# Reading a nanobody interface, one side chain at a time

Our target, a NIPSNAP domain-containing protein from Ktedonobacterales, possibly just one domain of it: MIITHIQYTVRAEYAAENQKYIRRILEDLRTLGRTDIGSSIFVKEDGKTFLHFLFCEHEEAEQTFFQLGSLQAWRTALVESSPEVPLTAPTRLSVVGSTAKLL

Our starting binder, a nanobody: DVQLVESGGGLVQAGGSLRVSCAASGRAYILFAMGWFRQAPGKEREFVAAIITNDGRTYYADSVKGRFTISRDSAKNTVYLQMNSLKPEDTAVYYCAAGWYLSDAKGFSEDDFDYWGQGTQVTVSS

Modelled complex:
């Protein structure tokens, strides 16, 4: 399983727009219907720091996710919004354990 | 990881043309931007050109505008730098660079790029 983590902080006035892009990504994933791709996305109490987690069984599933037009649109718009803490390269995580299914 | 391999460097007469290529492999699908830097002997590495992978927007250093063209073949994960009207001052090692995130669309520094090739020598003789 490939687990990828992304964190960034947007300008407060962009937070609602960022969530709109995120909803489009999640909608595309649901429409895609893949059981080997999952995503969970959170915002901190500040309302502007976002954490993305991507779960893929294989590299082909990860490639399919990164090729989504909605993902590319989100990344382009985020760059143009000049976030307070910029997006960094995706960080890989290892599973220590889970009491729930990740996919 | 992403691996970048340059090709197409060589010796060319002033006023001539040359095309260099960079092929990306591995996790190339994560890349947001690909581009070129160059380093002449005794000088710092400098930005030359970049292309945004999803929409094809291009950026050029002032010193090469109108002479150099960057392009991308998305099917091959390959970028090209067509260099026309070459001058002796274009002599340098040309490095392919690629990155996940672009922090400043108007100016590119080495810090904006996460992956680097080994470089290809371009020599322009008078």
């Amino acid at each position: 399983m490939i687990i990828t983590h992304i964190q960034y902080t947007v300008r407060a006035e962009y937070a609602a727009e960022n969530q709109k892009y995120i909803r489009r990504i999640l909608e595309d994933l649901r429409t895609l219907g893949r059981t080997d791709i999952g995503s969970s996305i959170f915002v901190k109490e500040d309302g502007k720091t976002f954490l993305h987690f991507l779960f893929c069984e294989h590299e082909e599933a990860e490639q399919t996710f990164f090729q989504l037009g909605s993902l590319q649109a989100w990344r382009t718009a985020l760059v143009e919004s000049s976030p307070e803490v910029p997006l960094t390269a995706p960080t890989r995580l290892s599973v220590v354990g889970s009491t729930a299914k990740l996919l | 990881d992403v691996q970048l391999v340059e090709s197409g460097g060589g010796l060319v007469q002033a006023g001539g043309s040359l095309r260099v290529s960079c092929a990306a492999s591995g996790r190339a699908y994560i890349l947001f931007a690909m581009g070129w830097f160059r380093q002449a002997p005794g000088k710092e590495r400098e930005f030359v050109a970049a292309i945004i992978t999803n929409d094809g927007r291009t950026y050029y250093a002032d010193s090469v505008k109108g002479r150099f063209t960057i392009s991308r073949d998305s099917a091959k994960n390959t970028v090209y730098l067509q260099m026309n009207s070459l001058k002796p001052e274009d002599t340098a090692v040309y490095y392919c660079a690629a990155g996940w995130y672009l922090s400043d669309a108007k100016g590119f520094s080495e810090d904006d790029f996460d992956y680097w090739g080994q470089g290809t020598q371009v020599t322009v003789s008078s």

We number each chain sequentially, without an antibody numbering scheme. Every structure and outcome here comes from a predictive model, and real binding may differ.

Now the site. The target offers a helical surface running from Glu59 to Glu80, a loop that includes Leu87 and Pro90, and strand residues such as Ile6 and Arg92. The binder's CDR1 lies near the target's Glu62 and Phe66, CDR2 reaches Gln72, Thr76 and Glu80, and CDR3 sits between helix and loop. Each mutant is made from the best design so far, which we call the incumbent, and compared with it.

## 1. p.Arg27His

We begin in CDR1 with p.Arg27His, and the mutant is far inferior by the score. The binder's arginine forms a salt bridge with target Glu62, while lying against the like-charged Arg92. Histidine hydrogen-bonds to Arg92 and touches Glu59, but the salt bridge goes, as does the hydrogen bond from binder Tyr29 to Glu59. A long, positive side chain seems worth having despite its positive neighbour, and we keep arginine.

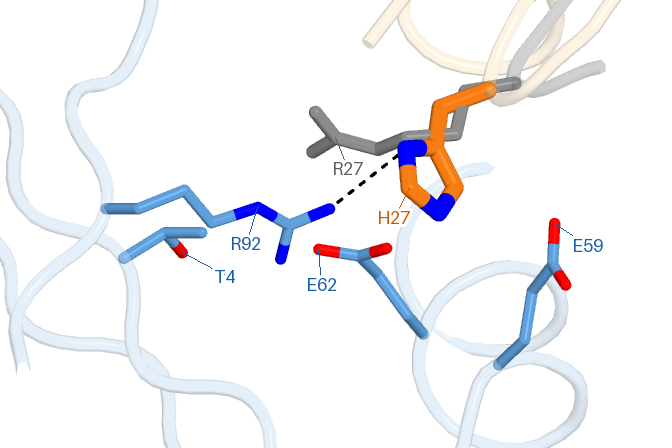
Here is p.Arg27His near target Thr4, Glu59, Glu62 and Arg92, with the old side chain gray, the new one orange and target residues blue. Dashes in these pictures mark polar contacts in a single prediction; a bond that most other predictions lack is treated as absent in the text.

## 2. p.Tyr29Ser

Next in CDR1 comes p.Tyr29Ser, which the score rates far inferior. Tyrosine hydrogen-bonds to the target's Glu59 and Glu62 and rests against Gln63 and Phe66. With serine, the model cannot place the binder reliably, so we have no new contacts to read. Serine keeps a hydroxyl, but presumably lacks both the reach and the ring surface. Tyrosine stays.

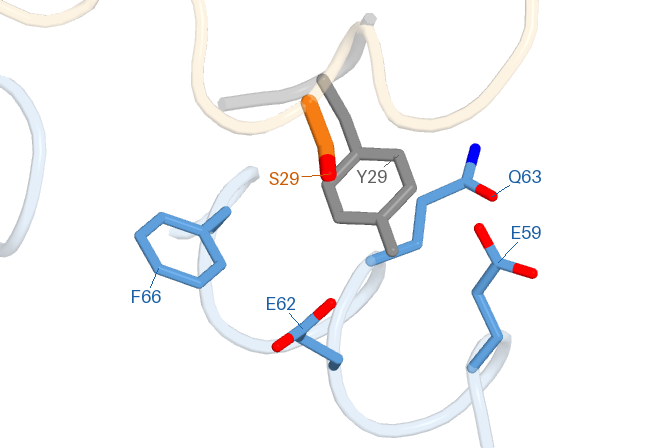
The p.Tyr29Ser mutant is laid onto the earlier pose, beside target Glu59, Glu62, Gln63 and Phe66.

## 3. p.Tyr29Leu and p.Leu31Tyr

Now take two CDR1 mutations together, p.Tyr29Leu and p.Leu31Tyr. By the score, the pair is far inferior, and the binder's placement is again uncertain. Leucine at 29 cannot make tyrosine's hydrogen bonds to the target glutamates, while position 31, which only grazed target Arg75, gains bulk. Losing Tyr29 may be explanation enough, but we cannot separate the two effects. Neither mutation is kept.

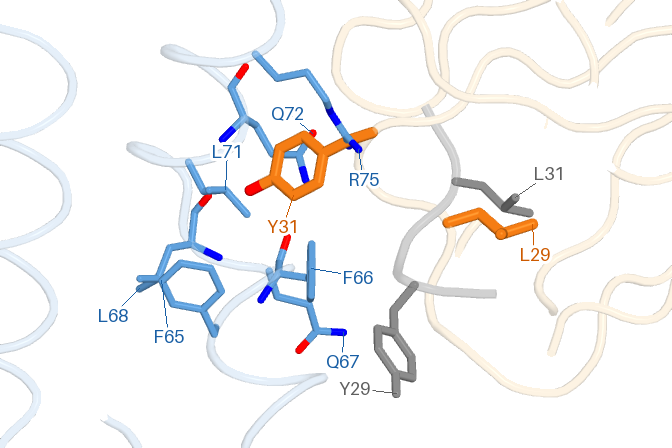
Here p.Tyr29Leu and p.Leu31Tyr are laid onto the earlier pose, near target residues including Phe66, Gln72 and Arg75.

## 4. p.Ala105Phe

Over in CDR3, p.Ala105Phe gives a mutant that is far superior by the score. The binder's alanine has no lasting contact with the target, whereas phenylalanine reaches Val79 and Glu80 on the helix. The likely benefit is that the ring covers nonpolar surface, on the valine and the glutamate's carbon stem, that a methyl group cannot reach. This mutant becomes the incumbent.

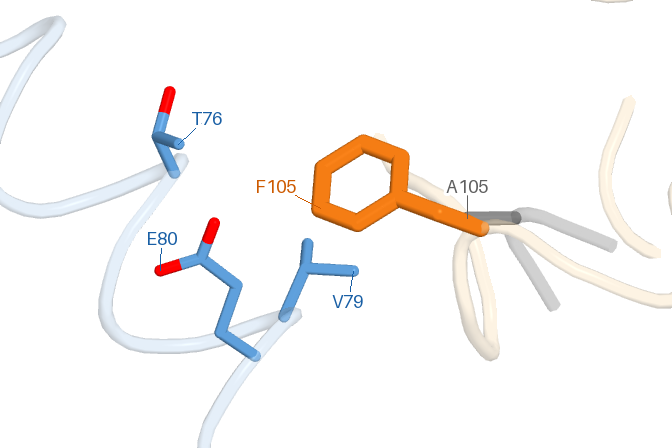
We see p.Ala105Phe beside target Thr76, Val79 and Glu80.

## 5. p.Tyr101Gly

With p.Tyr101Gly, also in CDR3, the score is essentially unchanged. In this incumbent, the tyrosine rests only against target Leu87. Glycine gives up that contact, while binder Trp100 picks up target Trp74. Either the ring contributes little here or the new contact offsets its loss. The incumbent keeps its tyrosine.

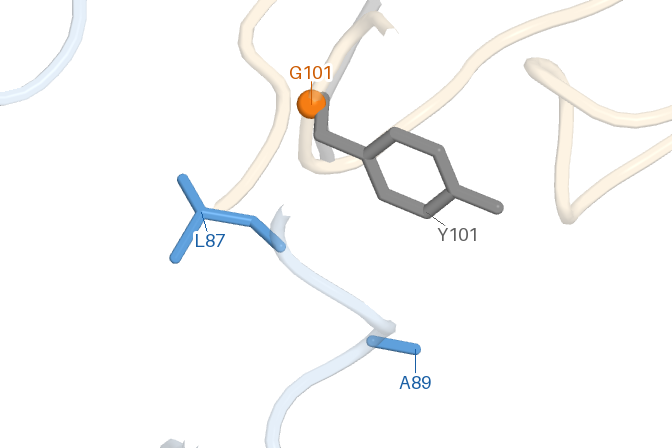
This view shows p.Tyr101Gly with target Leu87 and Ala89.

## 6. p.Asn54Ser and p.Trp100Phe

We combine p.Asn54Ser in CDR2 with p.Trp100Phe in CDR3, and the result is superior by the score. Serine still touches target Gln72, but loses asparagine's hydrogen bonds to that residue's backbone and to Thr76. Phenylalanine retains most of tryptophan's surroundings, namely target Ile6, Phe66, Arg75, Leu87, Ala89 and Pro90, and its backbone still bonds to Arg75. It loses Thr88, including a hydrogen bond. Meanwhile, binder Tyr101 gains a hydrogen bond to the backbone of target Leu78.

Notice that a design can advance with fewer hydrogen bonds. The smaller ring may suit this largely hydrophobic pocket, but we cannot credit either mutation alone. Both go into the new incumbent.

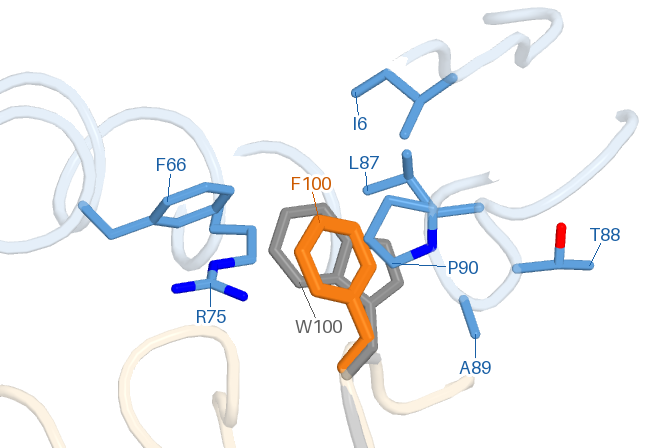
Here is p.Trp100Phe among target Ile6, Phe66, Arg75, Leu87, Thr88, Ala89 and Pro90.

## 7. p.Ile30Asp

Back in CDR1, the score finds p.Ile30Asp far inferior. Isoleucine lies against the target's Phe66 and Pro90. Aspartate keeps Phe66 and the backbone hydrogen bond to Arg75, but loses Pro90. The effect spreads: binder Arg27 comes away from target Arg92, and binder Phe100 loses its packing with target Ile6 and Arg75. A charge is probably costly on this greasy patch, and isoleucine remains.

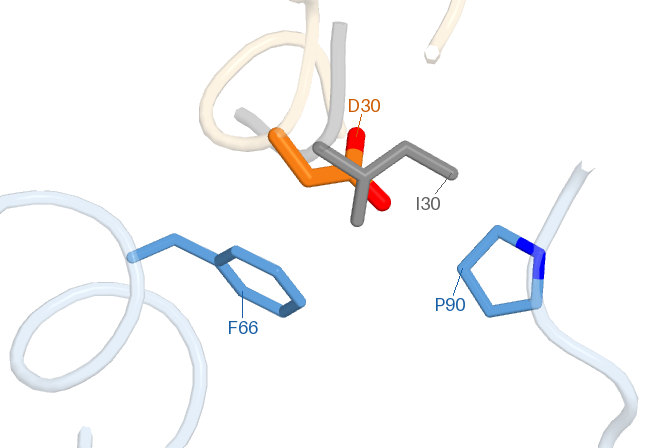
We see p.Ile30Asp next to target Phe66 and Pro90.

## 8. p.Arg57Ser

In CDR2, p.Arg57Ser comes out about level with the incumbent. The arginine forms a salt bridge with target Glu80 in the starting design, but at this stage only brushes Thr76 and Glu80. Serine makes no consistent contact. Such a marginal interaction appears dispensable, though with nothing gained we retain arginine.

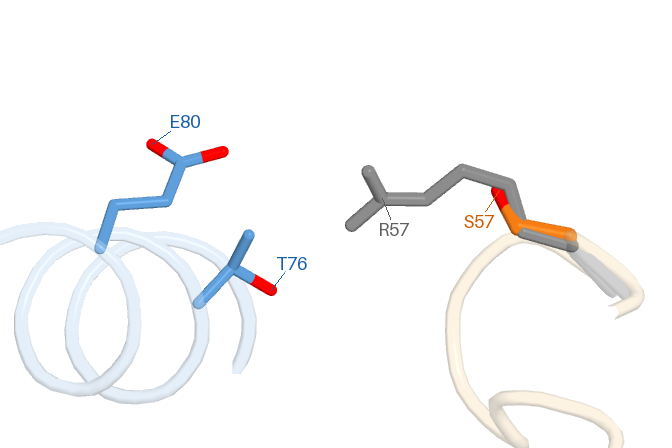
This close-up shows p.Arg57Ser with target Thr76 and Glu80.

## 9. p.Glu110Ala

The CDR3 mutation p.Glu110Ala makes no real difference to the score. Neither glutamate nor alanine holds a contact with the target, so this charge seems to lie outside the working interface. The incumbent stands.

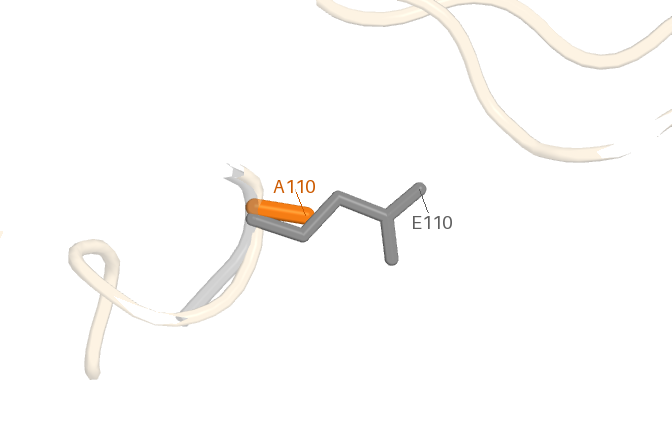
Here is p.Glu110Ala, with no target residue close enough to draw.

## 10. p.Phe32Val

When we make p.Phe32Val in CDR1, the mutant is far inferior by the score. Phenylalanine spans Arg75, Thr76 and Val79 on the target helix, and valine reaches only Arg75. Binder Ser54 also loses target Gln72, and binder Tyr101 loses target Leu78. A new hydrogen bond from binder Arg27 to target Thr4 does not compensate. Hydrophobic character alone is apparently insufficient: the ring's size may also keep neighbouring loops seated. We stay with phenylalanine.

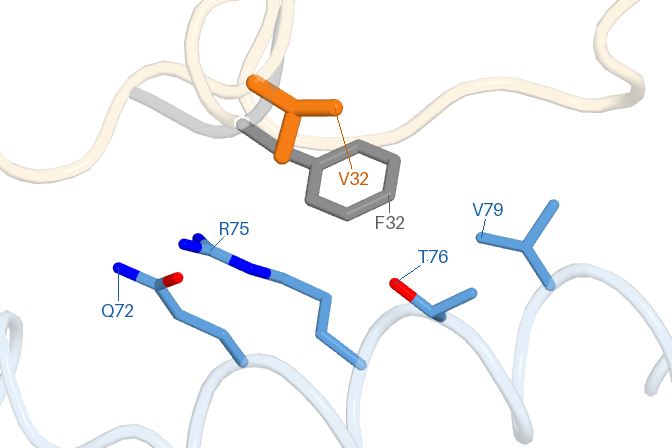
We see p.Phe32Val against target Gln72, Arg75, Thr76 and Val79.

## 11. p.Tyr101Asp

Returning to CDR3, we try p.Tyr101Asp, and the score marks it inferior. The tyrosine now touches target Leu78, Val79, Pro86 and Leu87, and hydrogen-bonds to the Leu78 backbone. Aspartate keeps only Leu87, bonding to its backbone. Since glycine was tolerated earlier, lost bulk is an incomplete explanation. More plausibly, a carboxylate sits poorly among these nonpolar residues. We leave it behind.

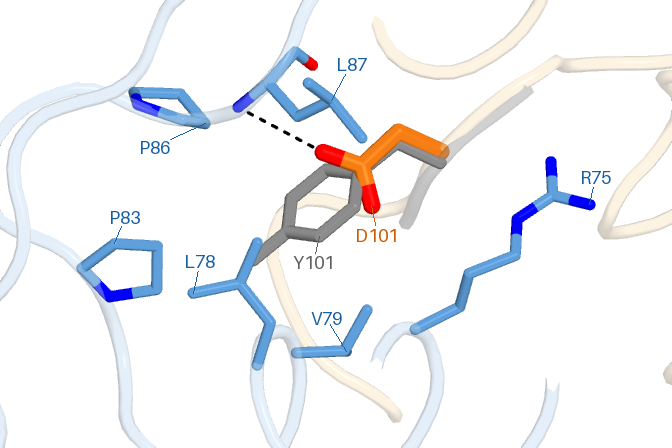
This view places p.Tyr101Asp among target Arg75, Leu78, Val79, Pro83, Pro86 and Leu87.

## 12. p.Tyr101Gly

We revisit p.Tyr101Gly, now in a binder carrying Ser54 and Phe100, and it proves superior by the score. Glycine gives up the tyrosine's contacts, merely skimming target Leu87, and binder Phe100 loses target Ala89. But farther along CDR3, Asp114 now meets target Thr88 and hydrogen-bonds to the Ala89 backbone, while binder Tyr115 settles against Ala89.

Glycine's small size and flexibility may let CDR3 fit the target loop differently. The same mutation was neutral before, so its value depends on the rest of the binder. This is our new incumbent.

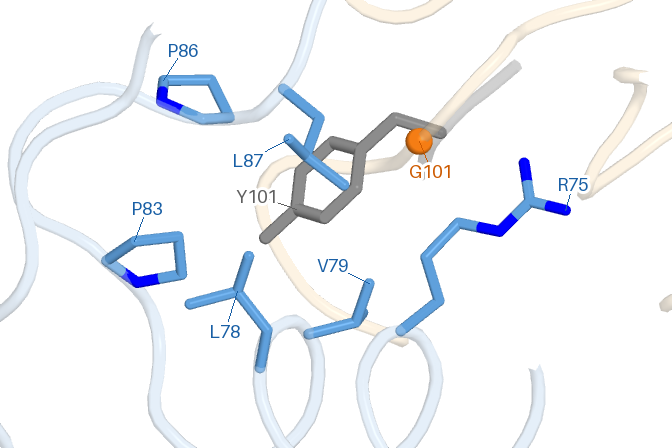
Here is p.Tyr101Gly with target Arg75, Leu78, Val79, Pro83, Pro86 and Leu87.

## 13. p.Leu102Val

One residue along, p.Leu102Val is inferior by the score. Both side chains touch target Val79, so the contacts don't explain the drop. Perhaps the shorter, beta-branched valine fits less snugly or constrains CDR3. Leucine stays.

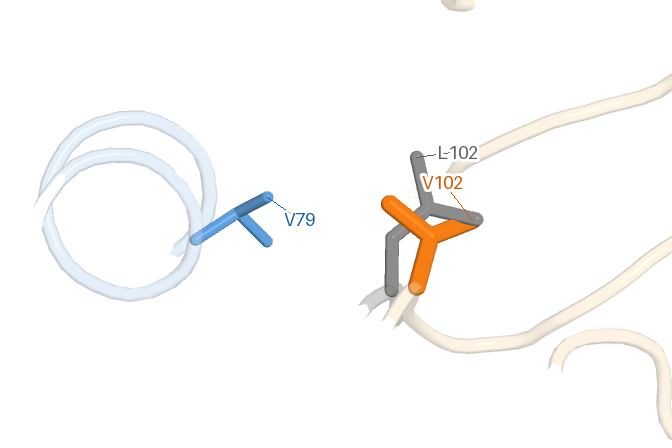
We see p.Leu102Val beside target Val79.

## 14. p.Phe105Tyr

For p.Phe105Tyr in CDR3, the score calls it roughly a draw. Tyrosine preserves the contacts with target Val79 and Glu80 and adds a hydrogen bond to the Thr76 backbone. That bond may only repay the cost of taking the hydroxyl out of water, with the ring doing the useful work. We keep phenylalanine.

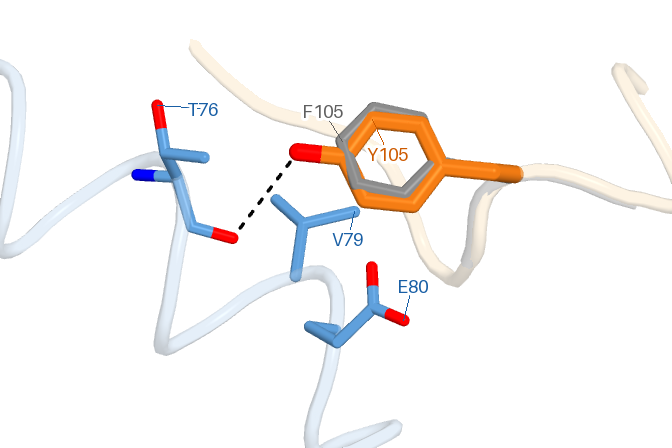
This close-up shows p.Phe105Tyr with target Thr76, Val79 and Glu80.

## 15. p.Ile30Leu

In CDR1, p.Ile30Leu leaves the score about where it was. Leucine reproduces isoleucine's contacts with target Phe66 and Pro90, and the backbone bond to Arg75. Set beside the aspartate result, this suggests that nonpolar character matters more here than branching. The incumbent is unchanged.

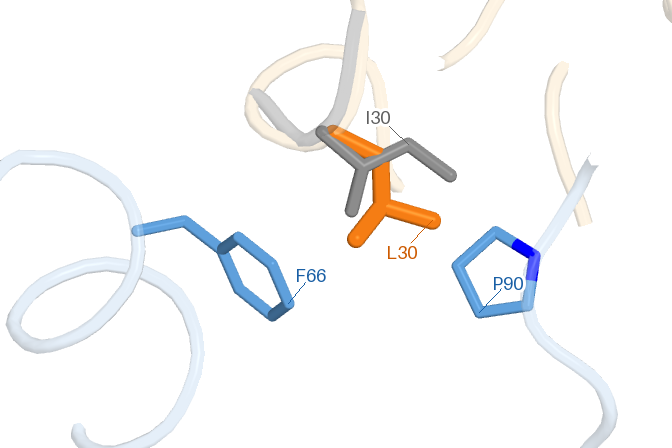
Here p.Ile30Leu sits by target Phe66 and Pro90.

## 16. p.Ser103Gln

The CDR3 mutant p.Ser103Gln performs much like the incumbent. Serine has only glancing contact with target Val79, Ser82, Pro83 and Pro86. The longer glutamine hydrogen-bonds to Ser82 and the Pro83 backbone, and leans on Pro86. These bonds may simply replace ones with water, while restraining a flexible side chain. Serine remains.

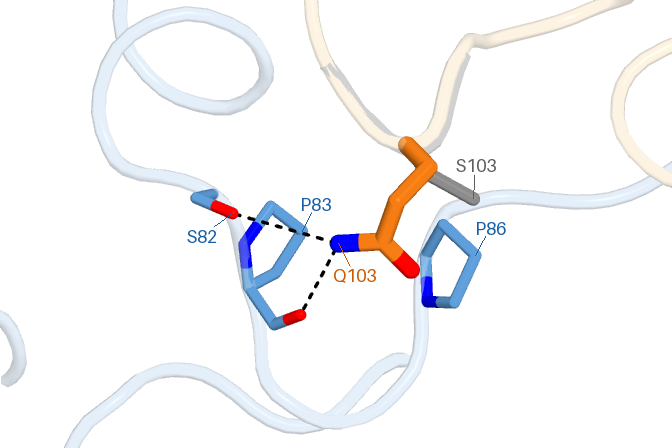
We see p.Ser103Gln near target Ser82, Pro83 and Pro86.

## 17. p.Phe105Trp

With p.Phe105Trp in CDR3, we get a mutant inferior by the score. Tryptophan touches target Val79 and Glu80 just as phenylalanine does, but binder Asp114 loses its contact with target Thr88. The double ring may nudge CDR3 out of position, whereas phenylalanine and tyrosine both fit. We hold on to phenylalanine.

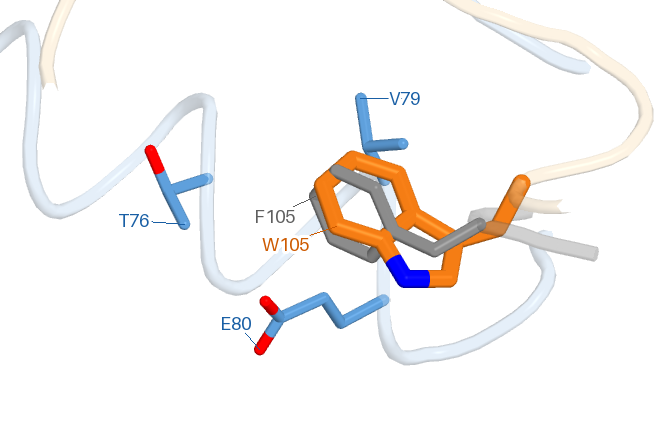
This view shows p.Phe105Trp against target Thr76, Val79 and Glu80.

## 18. p.Phe100Tyr and p.Asp104Phe

Pairing p.Phe100Tyr with p.Asp104Phe, both in CDR3, yields a design the score judges far inferior. Locally, each gains something. Tyrosine keeps the pocket contacts and adds target Ala89, while phenylalanine at 104 lies against target Val79 and Glu80, where aspartate only grazed Val79 and Ser82.

But look at the rest of the binder: Ile30 loses target Pro90, Leu102 loses target Val79, and Asp114 loses target Thr88. The hydroxyl may be unwelcome in the pocket, or the added ring may crowd its neighbours. We cannot tell which, and neither mutation is kept.

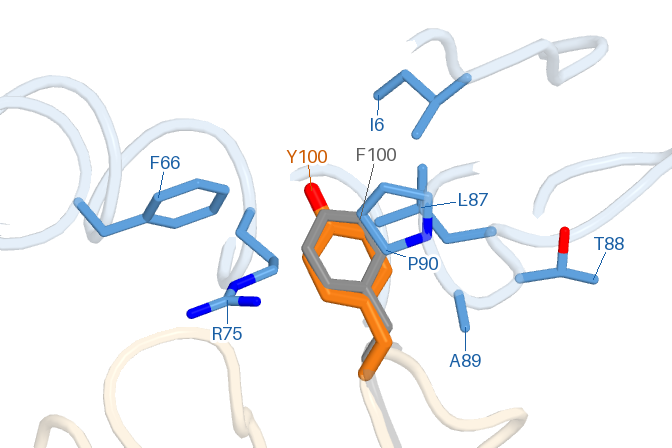
Here is p.Phe100Tyr among target Ile6, Phe66, Arg75, Leu87, Thr88, Ala89 and Pro90.

## Where we end up

The best design is mutant 12, carrying p.Asn54Ser, p.Trp100Phe, p.Tyr101Gly and p.Ala105Phe. It is far superior to the start by the score, and its interface is confidently predicted.

Its sequence: DVQLVESGGGLVQAGGSLRVSCAASGRAYILFAMGWFRQAPGKEREFVAAIITSDGRTYYADSVKGRFTISRDSAKNTVYLQMNSLKPEDTAVYYCAAGFGLSDFKGFSEDDFDYWGQGTQVTVSS

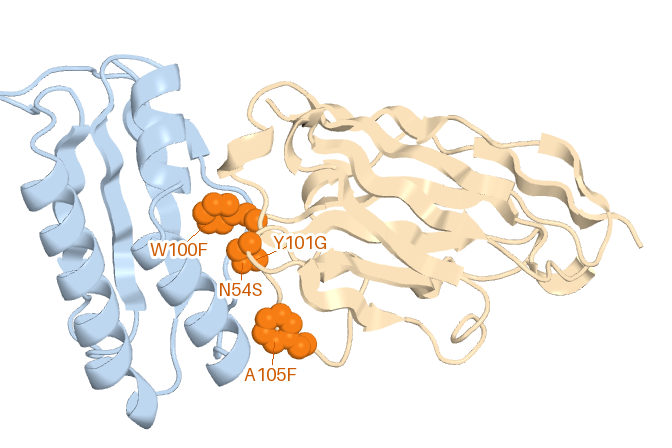
The whole final complex shows the target in pale blue and the binder in pale orange, with side chains that differ from the start as orange spheres.

So what does this target want? In the binder's CDR1, the predictions favor arginine at 27 and tyrosine at 29, both engaging target Glu62. They favor isoleucine or leucine at 30, against target Phe66 and Pro90, and phenylalanine at 32, across target Arg75, Thr76 and Val79.

In CDR3, they favor phenylalanine at 100, in the pocket lined by target Ile6, Phe66 and Leu87, though we only see it introduced alongside binder Ser54. In that setting they prefer glycine at 101, with binder Asp114 and Tyr115 reaching the target loop at Ala89. Target Val79 is best covered by leucine at binder position 102 and phenylalanine or tyrosine at 105. Binder positions 57, 103 and 110 tolerate the changes tried, even though Arg57 is again modelled in a salt bridge with target Glu80 in the final design.

The predictions argue against shrinking binder residues 27, 29, 32 or 102, against aspartate at 30 or 101, and against tryptophan at 105 or the combination of Tyr100 and Phe104. On this surface, they reward well-fitted nonpolar contact more than extra hydrogen bonds.